Redesigning a Minibinder Against an MntA Family Antitoxin

The target was an adenylyltransferase antitoxin of the MntA family, from a Natroniella type VII toxin-antitoxin system.

Target sequence: MFGDDLEKITDKIKSYLLENYDVKLIYLFGSILTSNFTDESDIDIAIFVEGLGFEQRIDMMSDLEGLVDRKVDLVNLTEVDVNFATEIIASGQNIYAVAQEVKEDYEMKILAKYLTLEEDRRIVIEEIYKRGSVYGKSNLKQD

Starting binder, 94 residues: SDEELKKVKEIVERVAKAIGMSDDDKKEIKDIFENYEPKEAIRLVARVLAKLIYEYVEENPPDKEERRELSELMKEIFPLYVAVVLEAIKEDDN

Predicted structure:
Amino acid sequence: MFGDDLEKITDKIKSYLLENYDVKLIYLFGSILTSNFTDESDIDIAIFVEGLGFEQRIDMMSDLEGLVDRKVDLVNLTEVDVNFATEIIASGQNIYAVAQEVKEDYEMKILAKYLTLEEDRRIVIEEIYKRGSVYGKSNLKQD
Amino acid sequence: SDEELKKVKEIVERVAKAIGMSDDDKKEIKDIFENYEPKEAIRLVARVLAKLIYEYVEENPPDKEERRELSELMKEIFPLYVAVVLEAIKEDDN
Repeated sequence: MFGDDLEKITDKIKSYLLENYDVKLIYLFGSILTSNFTDESDIDIAIFVEGLGFEQRIDMMSDLEGLVDRKVDLVNLTEVDVNFATEIIASGQNIYAVAQEVKEDYEMKILAKYLTLEEDRRIVIEEIYKRGSVYGKSNLKQD
Repeated sequence: SDEELKKVKEIVERVAKAIGMSDDDKKEIKDIFENYEPKEAIRLVARVLAKLIYEYVEENPPDKEERRELSELMKEIFPLYVAVVLEAIKEDDN
């Protein structure tokens, strides 16, 4: 999943965030978890930080981009809808949790909310399938 | 599939034990298995189990051991739901 360069990027991200913010969860998602990841790819990061202000978010993104030498797309899980949150936790990689029970609570709640909604989830399900789910990956190709 | 149906039935038993499932809820799940085709039954039961787990946790804040058990159950339910919905999507596209 991660090579030497990926582990260095992950360590830089985690160290910076833990030293400067009260982060409860960190996930990587998107192309960094795939064979399509290149030196030109953006890094998609999801964090769980309560009360993160606008200026703090800008500072965080700017500092992270300096550390990893590329664009960083940053998402705060406290503010995303259940569909995007489900995609992140099901297809992403948790690289930090302040406590295992915090991760378990968050993921259980998000999955339960997702499953109890009566909406068509085609787009989310297709993205999970396309990127691979950490819960039960299918290798089926598109029709 | 037969494997998915067997697996969801095993999960129902484990959830029933973990949350002390009521006789009314057990009957609802039994009725779903009896009245729906297997893939639709799996989809509906997954949603019922998720609702019951969520309601249980809201009313009964779990301790560490219970939380882990319920989290693991939810993680087993979710891929079964995804599998049957994905099969439905593929059938619509073809």

The binder lay with its third and fourth helices against a helical stretch of the target. Its A50, I53, Y54, V57, M74, F78 and Y81 covered a largely nonpolar strip that included target M108, L111, A112 and L115. Alongside, binder R67, R68, S71 and K75 faced the target's acidic E101, E104, D105 and E107.

All structures were computed, and every outcome came from comparing modelled interfaces, not from measurement. Each trial edited the best design so far and was judged against it.

Trial 1. The edit I89->M had no expected effect on affinity and was not kept. Neither side chain at this helix 4 position made lasting contact with the target.

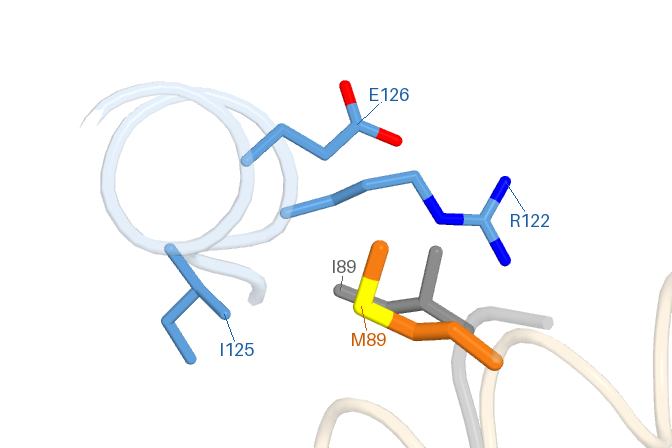
I89->M near target R122, I125 and E126, with the old side chain gray, the new one orange and target residues blue. Dashes in these pictures mark polar contacts in a single prediction; the text goes by what most predictions agree on, which may be fewer bonds.

Trial 2. Y81->E, in helix 4, seemed to hurt predicted binding and was dropped. Like the tyrosine, the glutamate lay against target L115. It added a salt bridge to target R121, and binder V85 reached target I125. These gains do not explain the loss, though an acid may sit poorly so near the target's E118 and E119.

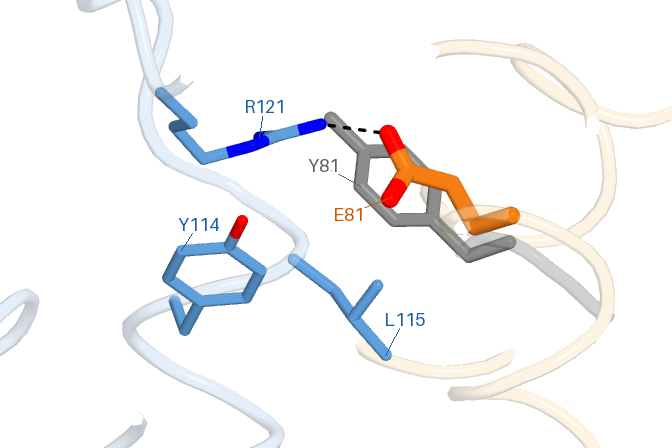
Y81->E with target Y114, L115 and R121.

Trial 3. S71->W with L86->A, both in helix 4, placed above the best design so far in predicted binding, and both were kept. Serine had touched only target E104, whereas tryptophan spread across K103, E104 and M108 and hydrogen-bonded to E107. Binder R67 lost its packing against target D105, and position 86 had no stable contact either way. The broad indole ring was a plausible cause, but the edits were not separated.

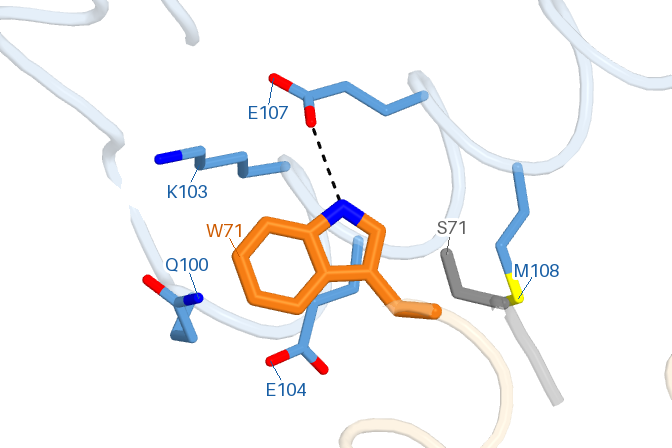
S71->W with target K103, E104, E107 and M108.

Trial 4. With Y54->Q, in helix 3, the modelled interaction benefited, and the edit was carried forward. Tyrosine had rested on target K109 and A112, while glutamine touched only A112. The binder shifted, and its K64 formed a salt bridge with target E101. A slimmer, more flexible side chain may have let the helices settle more favorably.

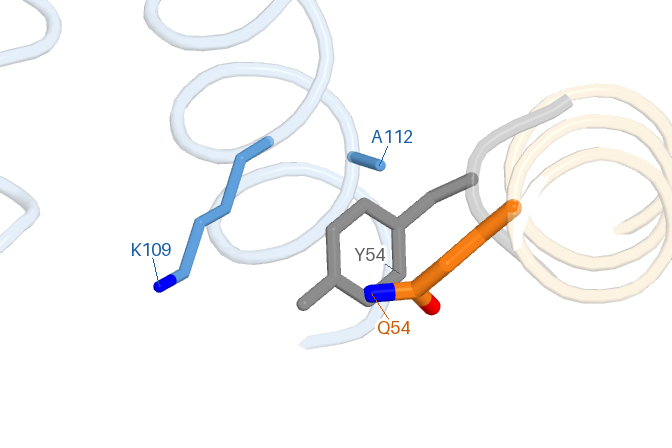
Y54->Q with target K109 and A112.

Trial 5. The expected effect of L70->F and I77->S on affinity was strongly detrimental, and both were discarded. The original helix 4 residues had only grazed target M108 and L115, respectively, yet the variant could not be placed reliably. Added bulk at 70 or lost hydrophobicity at 77 may have disturbed the binder's own packing.

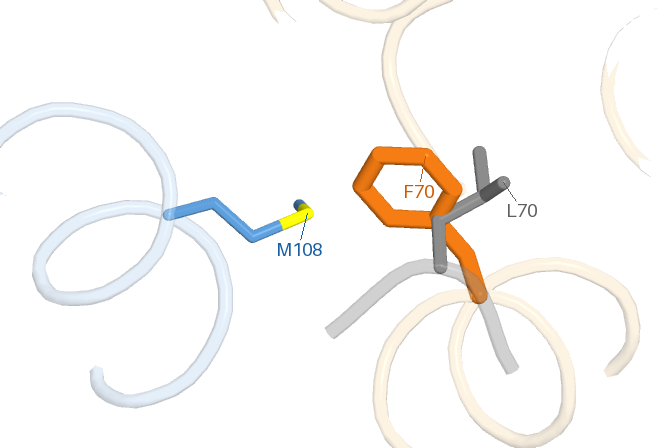
L70->F near target M108, with the variant laid onto the earlier design's pose.

Trial 6. Y81->H together with A86->L appeared to weaken predicted binding, and neither was kept. Histidine still met target L115, and the restored leucine made no lasting contact. The binder moved, however, and its R47 lost a hydrogen bond to the backbone of target L115. That loss may have mattered, though it could not be assigned to either edit.

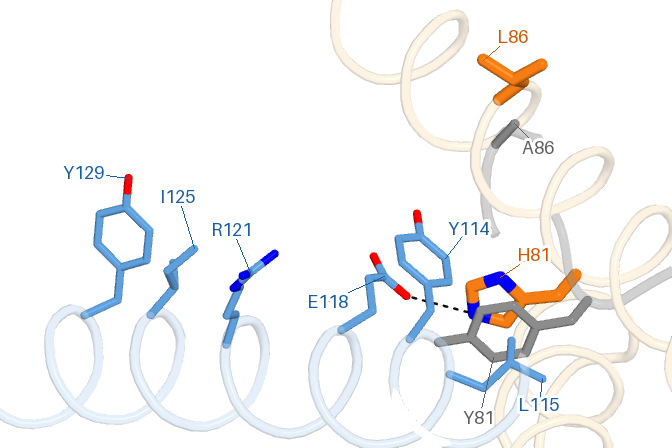
Y81->H and A86->L with target Y114, L115, R121 and I125.

Trial 7. R68->S fell below the best design so far in predicted binding and was set aside. This helix 4 arginine had lain along target E104 and formed a salt bridge with it, whereas serine offered only a hydrogen bond. The acidic patch apparently favored a long, positive side chain here.

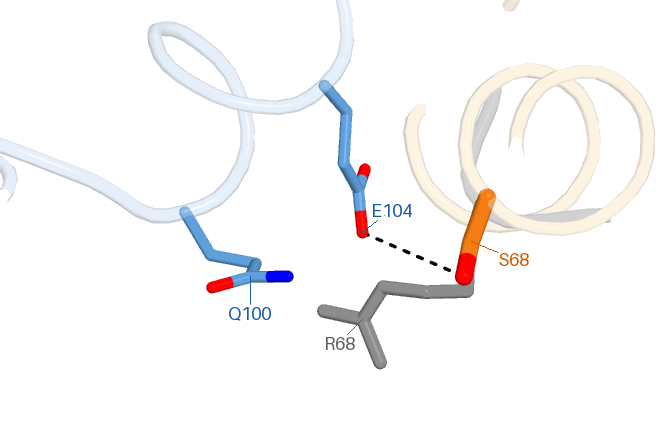
R68->S with target Q100 and E104.

Trial 8. With R47->S and Q54->M, both in helix 3, the modelled interaction improved, and both were retained. Serine preserved the hydrogen bond to the backbone of target L115 and also touched E119. Methionine, flexible like glutamine but nonpolar, reached target M108 as well as A112. As the binder shifted, its A50 gained target A112 and its Y81 gained Y114 and E119, while its F78 left L115. Fuller coverage of the nonpolar strip may have helped, but neither edit was tested alone.

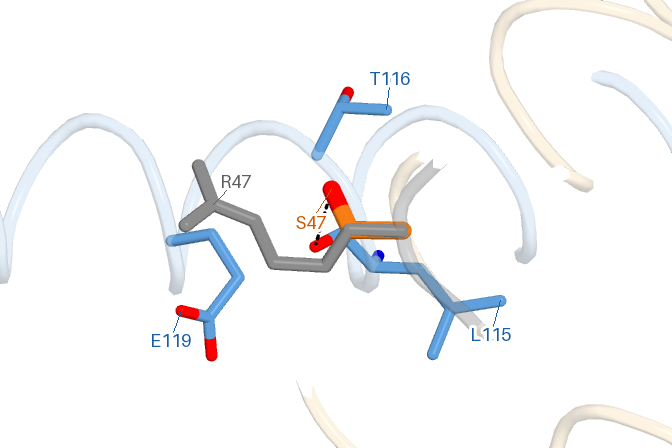
R47->S with target L115, T116 and E119, the old binder laid onto the new pose.

Trial 9. K64->H with L70->P had a severely detrimental predicted effect on affinity, and both were dropped. No dependable bound arrangement emerged. Lysine had paired with target E101, a role that the mostly neutral histidine would fill poorly. Leucine had only brushed target M108, but proline lacks a backbone amide hydrogen and could have distorted helix 4.

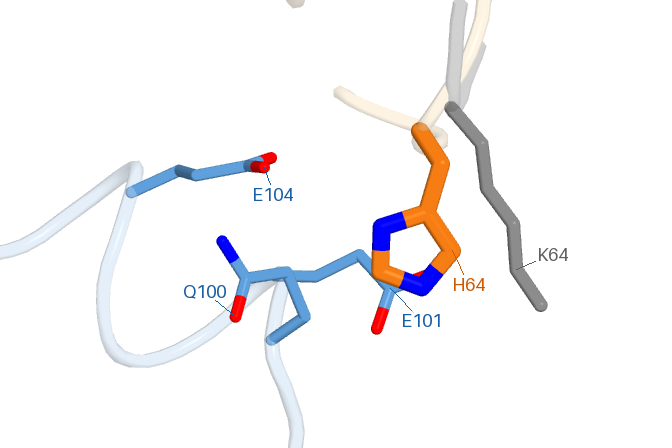
K64->H with target Q100, E101 and E104, the variant laid onto the earlier design's pose.

Trial 10. K64->N with M74->K seemed to hurt predicted binding badly, and the pair was rejected. The binder's placement again became uncertain. Asparagine removed the charge that had paired with target E101, while lysine put a charge where methionine had nestled among target M108, L111 and A112. Burying that charge would probably be costly, although either helix 4 edit could have contributed.

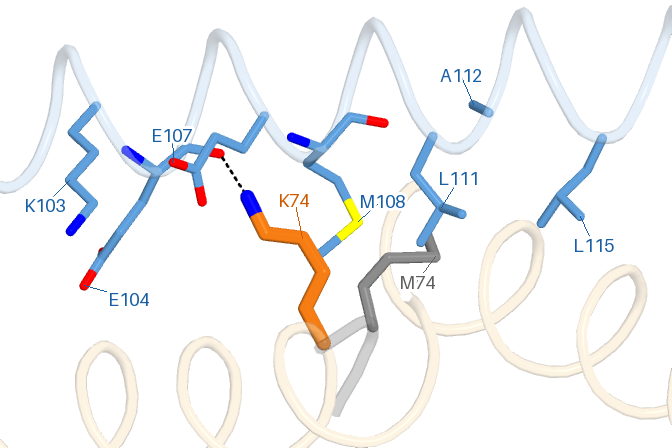
M74->K with target M108, L111 and A112.

Trial 11. W71->Y came out level with the best design so far in predicted binding, so tryptophan stayed. Tyrosine lost touch with target M108 but lay against E104 and E107 and kept the hydrogen bond to E107. Either aromatic ring bearing a hydrogen-bond donor seemed to suit this site.

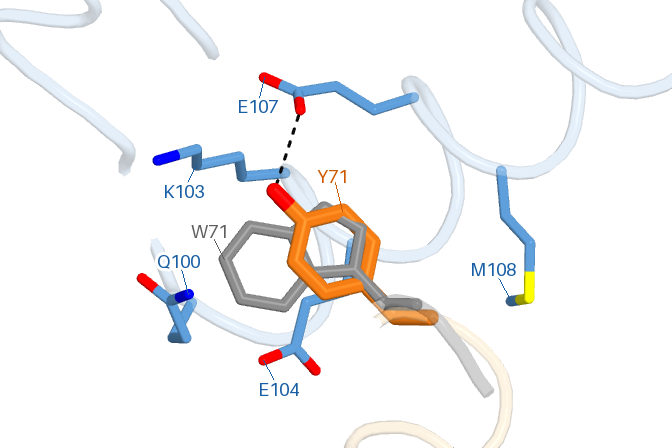
W71->Y with target E104, E107 and M108.

Trial 12. With K75->Y and F78->L, in helix 4, the modelled interaction was essentially unaffected, and neither was adopted. Tyrosine traded the salt bridge with target E107 for packing against E107 and L111, plus hydrogen bonds to E107 and the backbone of target I89. The smaller leucine held target L111 and Y114 but gave up T86 and A90. Some packing against target E101 and E119 also disappeared, so gains and losses may have cancelled.

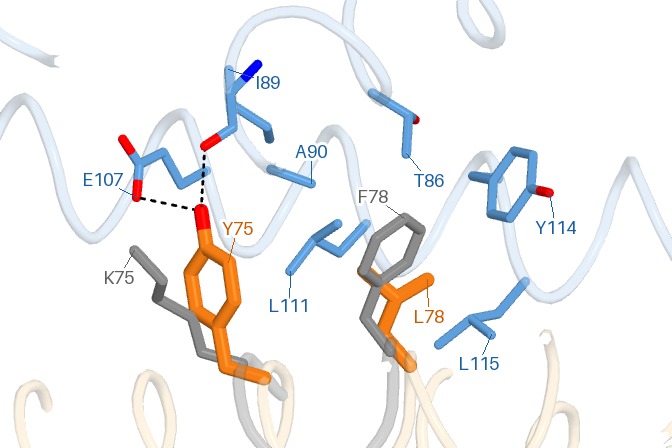
K75->Y and F78->L with target T86, I89, A90, E107, L111 and Y114.

Trial 13. For Y36->T with Y81->V, no real effect on affinity was expected, and neither was kept. Threonine, in a binder loop, lost the contact with target L140. Valine retained target L115 but not Y114 or E119, and binder R43 let go of target E119 and R122. These outer contacts apparently contributed little.

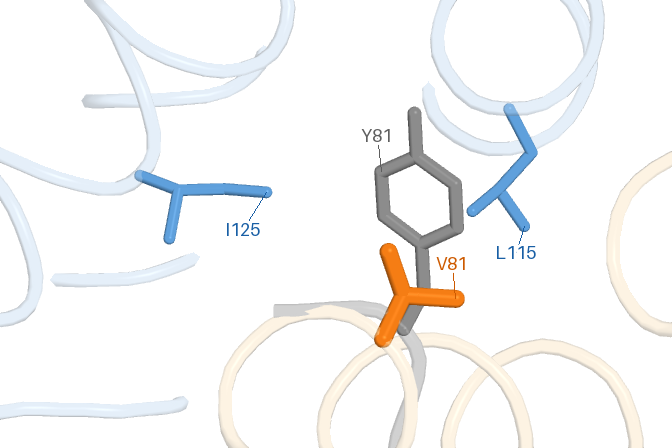
Y81->V with target L115 and I125, the old binder laid onto the new pose.

Trial 14. N35->V seemed neutral for predicted binding and was not retained. The asparagine, in helix 2, had only skimmed target N139, and valine had no persistent contact, so little was at stake.

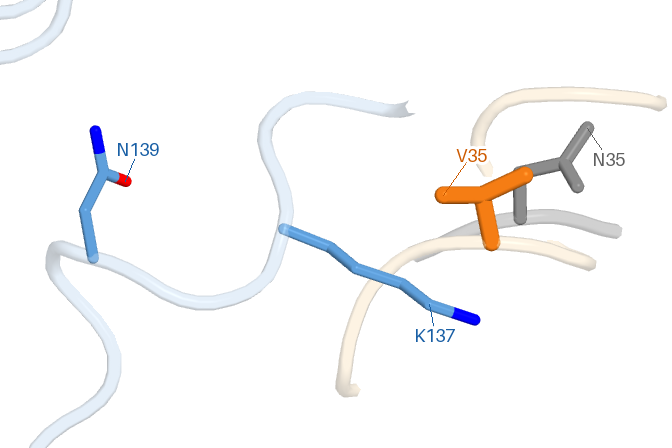
N35->V near target K137 and N139.

Trial 15. Y81->R tied with the best design so far in predicted binding, and tyrosine remained. Arginine gave up target Y114 and E119 but stayed against L115, hydrogen-bonded to the backbone of L115 and L117, and formed a salt bridge with D120. The binder shifted, and its R43 switched from target E119 to D120. One polar network seemed to substitute for another.

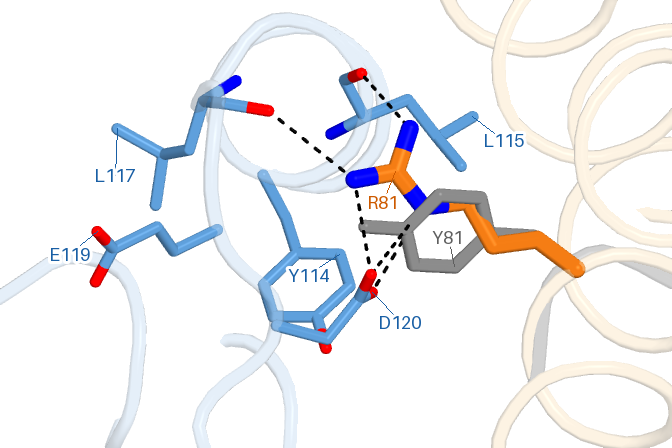
Y81->R with target Y114, L115, L117, E119 and D120, the old binder laid onto the new pose.

Trial 16. With N35->H, the modelled interaction was about the same, and the edit was left out. Histidine made no regular contact with the target. Binder R43 lost its salt bridge to target E119, again suggesting that this pairing was dispensable.

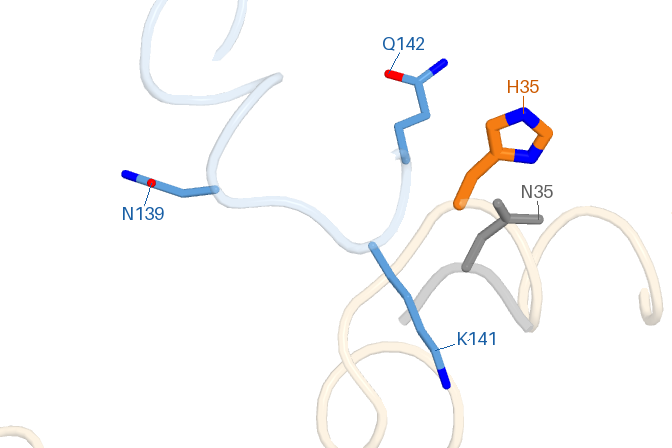
N35->H near target N139, K141 and Q142.

The best design overall came from trial 8 and differed from the start by R47->S, Y54->M, S71->W and L86->A. Its interface was modelled with confidence, and its predicted binding was far better than that of the starting design.

Final binder: SDEELKKVKEIVERVAKAIGMSDDDKKEIKDIFENYEPKEAIRLVASVLAKLIMEYVEENPPDKEERRELWELMKEIFPLYVAVVAEAIKEDDN

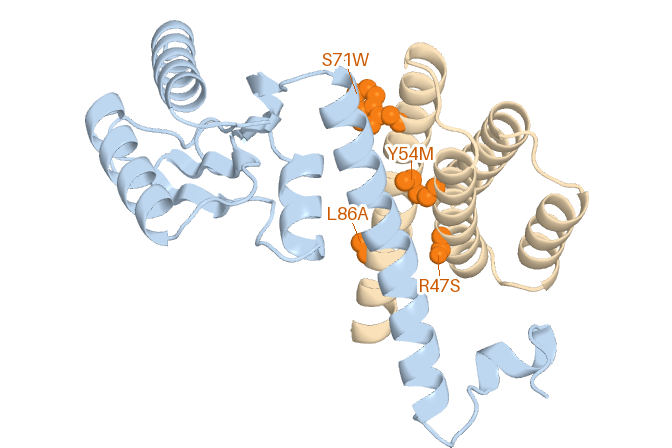
The final complex, with the target pale blue, the binder pale orange and side chains that differ from the start as orange spheres.

The predictions favored a binder that covered the target's nonpolar strip, from M108 to L115, with A50, M74, a hydrophobic residue at 78 and a flexible side chain such as methionine, in preference to tyrosine, at 54. Along the acidic flank, they favored an aromatic hydrogen-bond donor at binder position 71 and positive residues at 64, 67 and 68, with the clearest evidence for R68 opposite target E104. Serine at 47 sufficed to hydrogen-bond to the backbone of target L115.

Binder positions 35 and 89 were indifferent to the edits tried, and 81 accepted tyrosine, arginine or, in a paired edit, valine. The predictions argued against glutamate at 81 and serine at 68. More tentatively, because these edits came in pairs, they also disfavored histidine at 81, loss of the charge at 64, a charge at 74, phenylalanine or proline at 70, and serine at 77.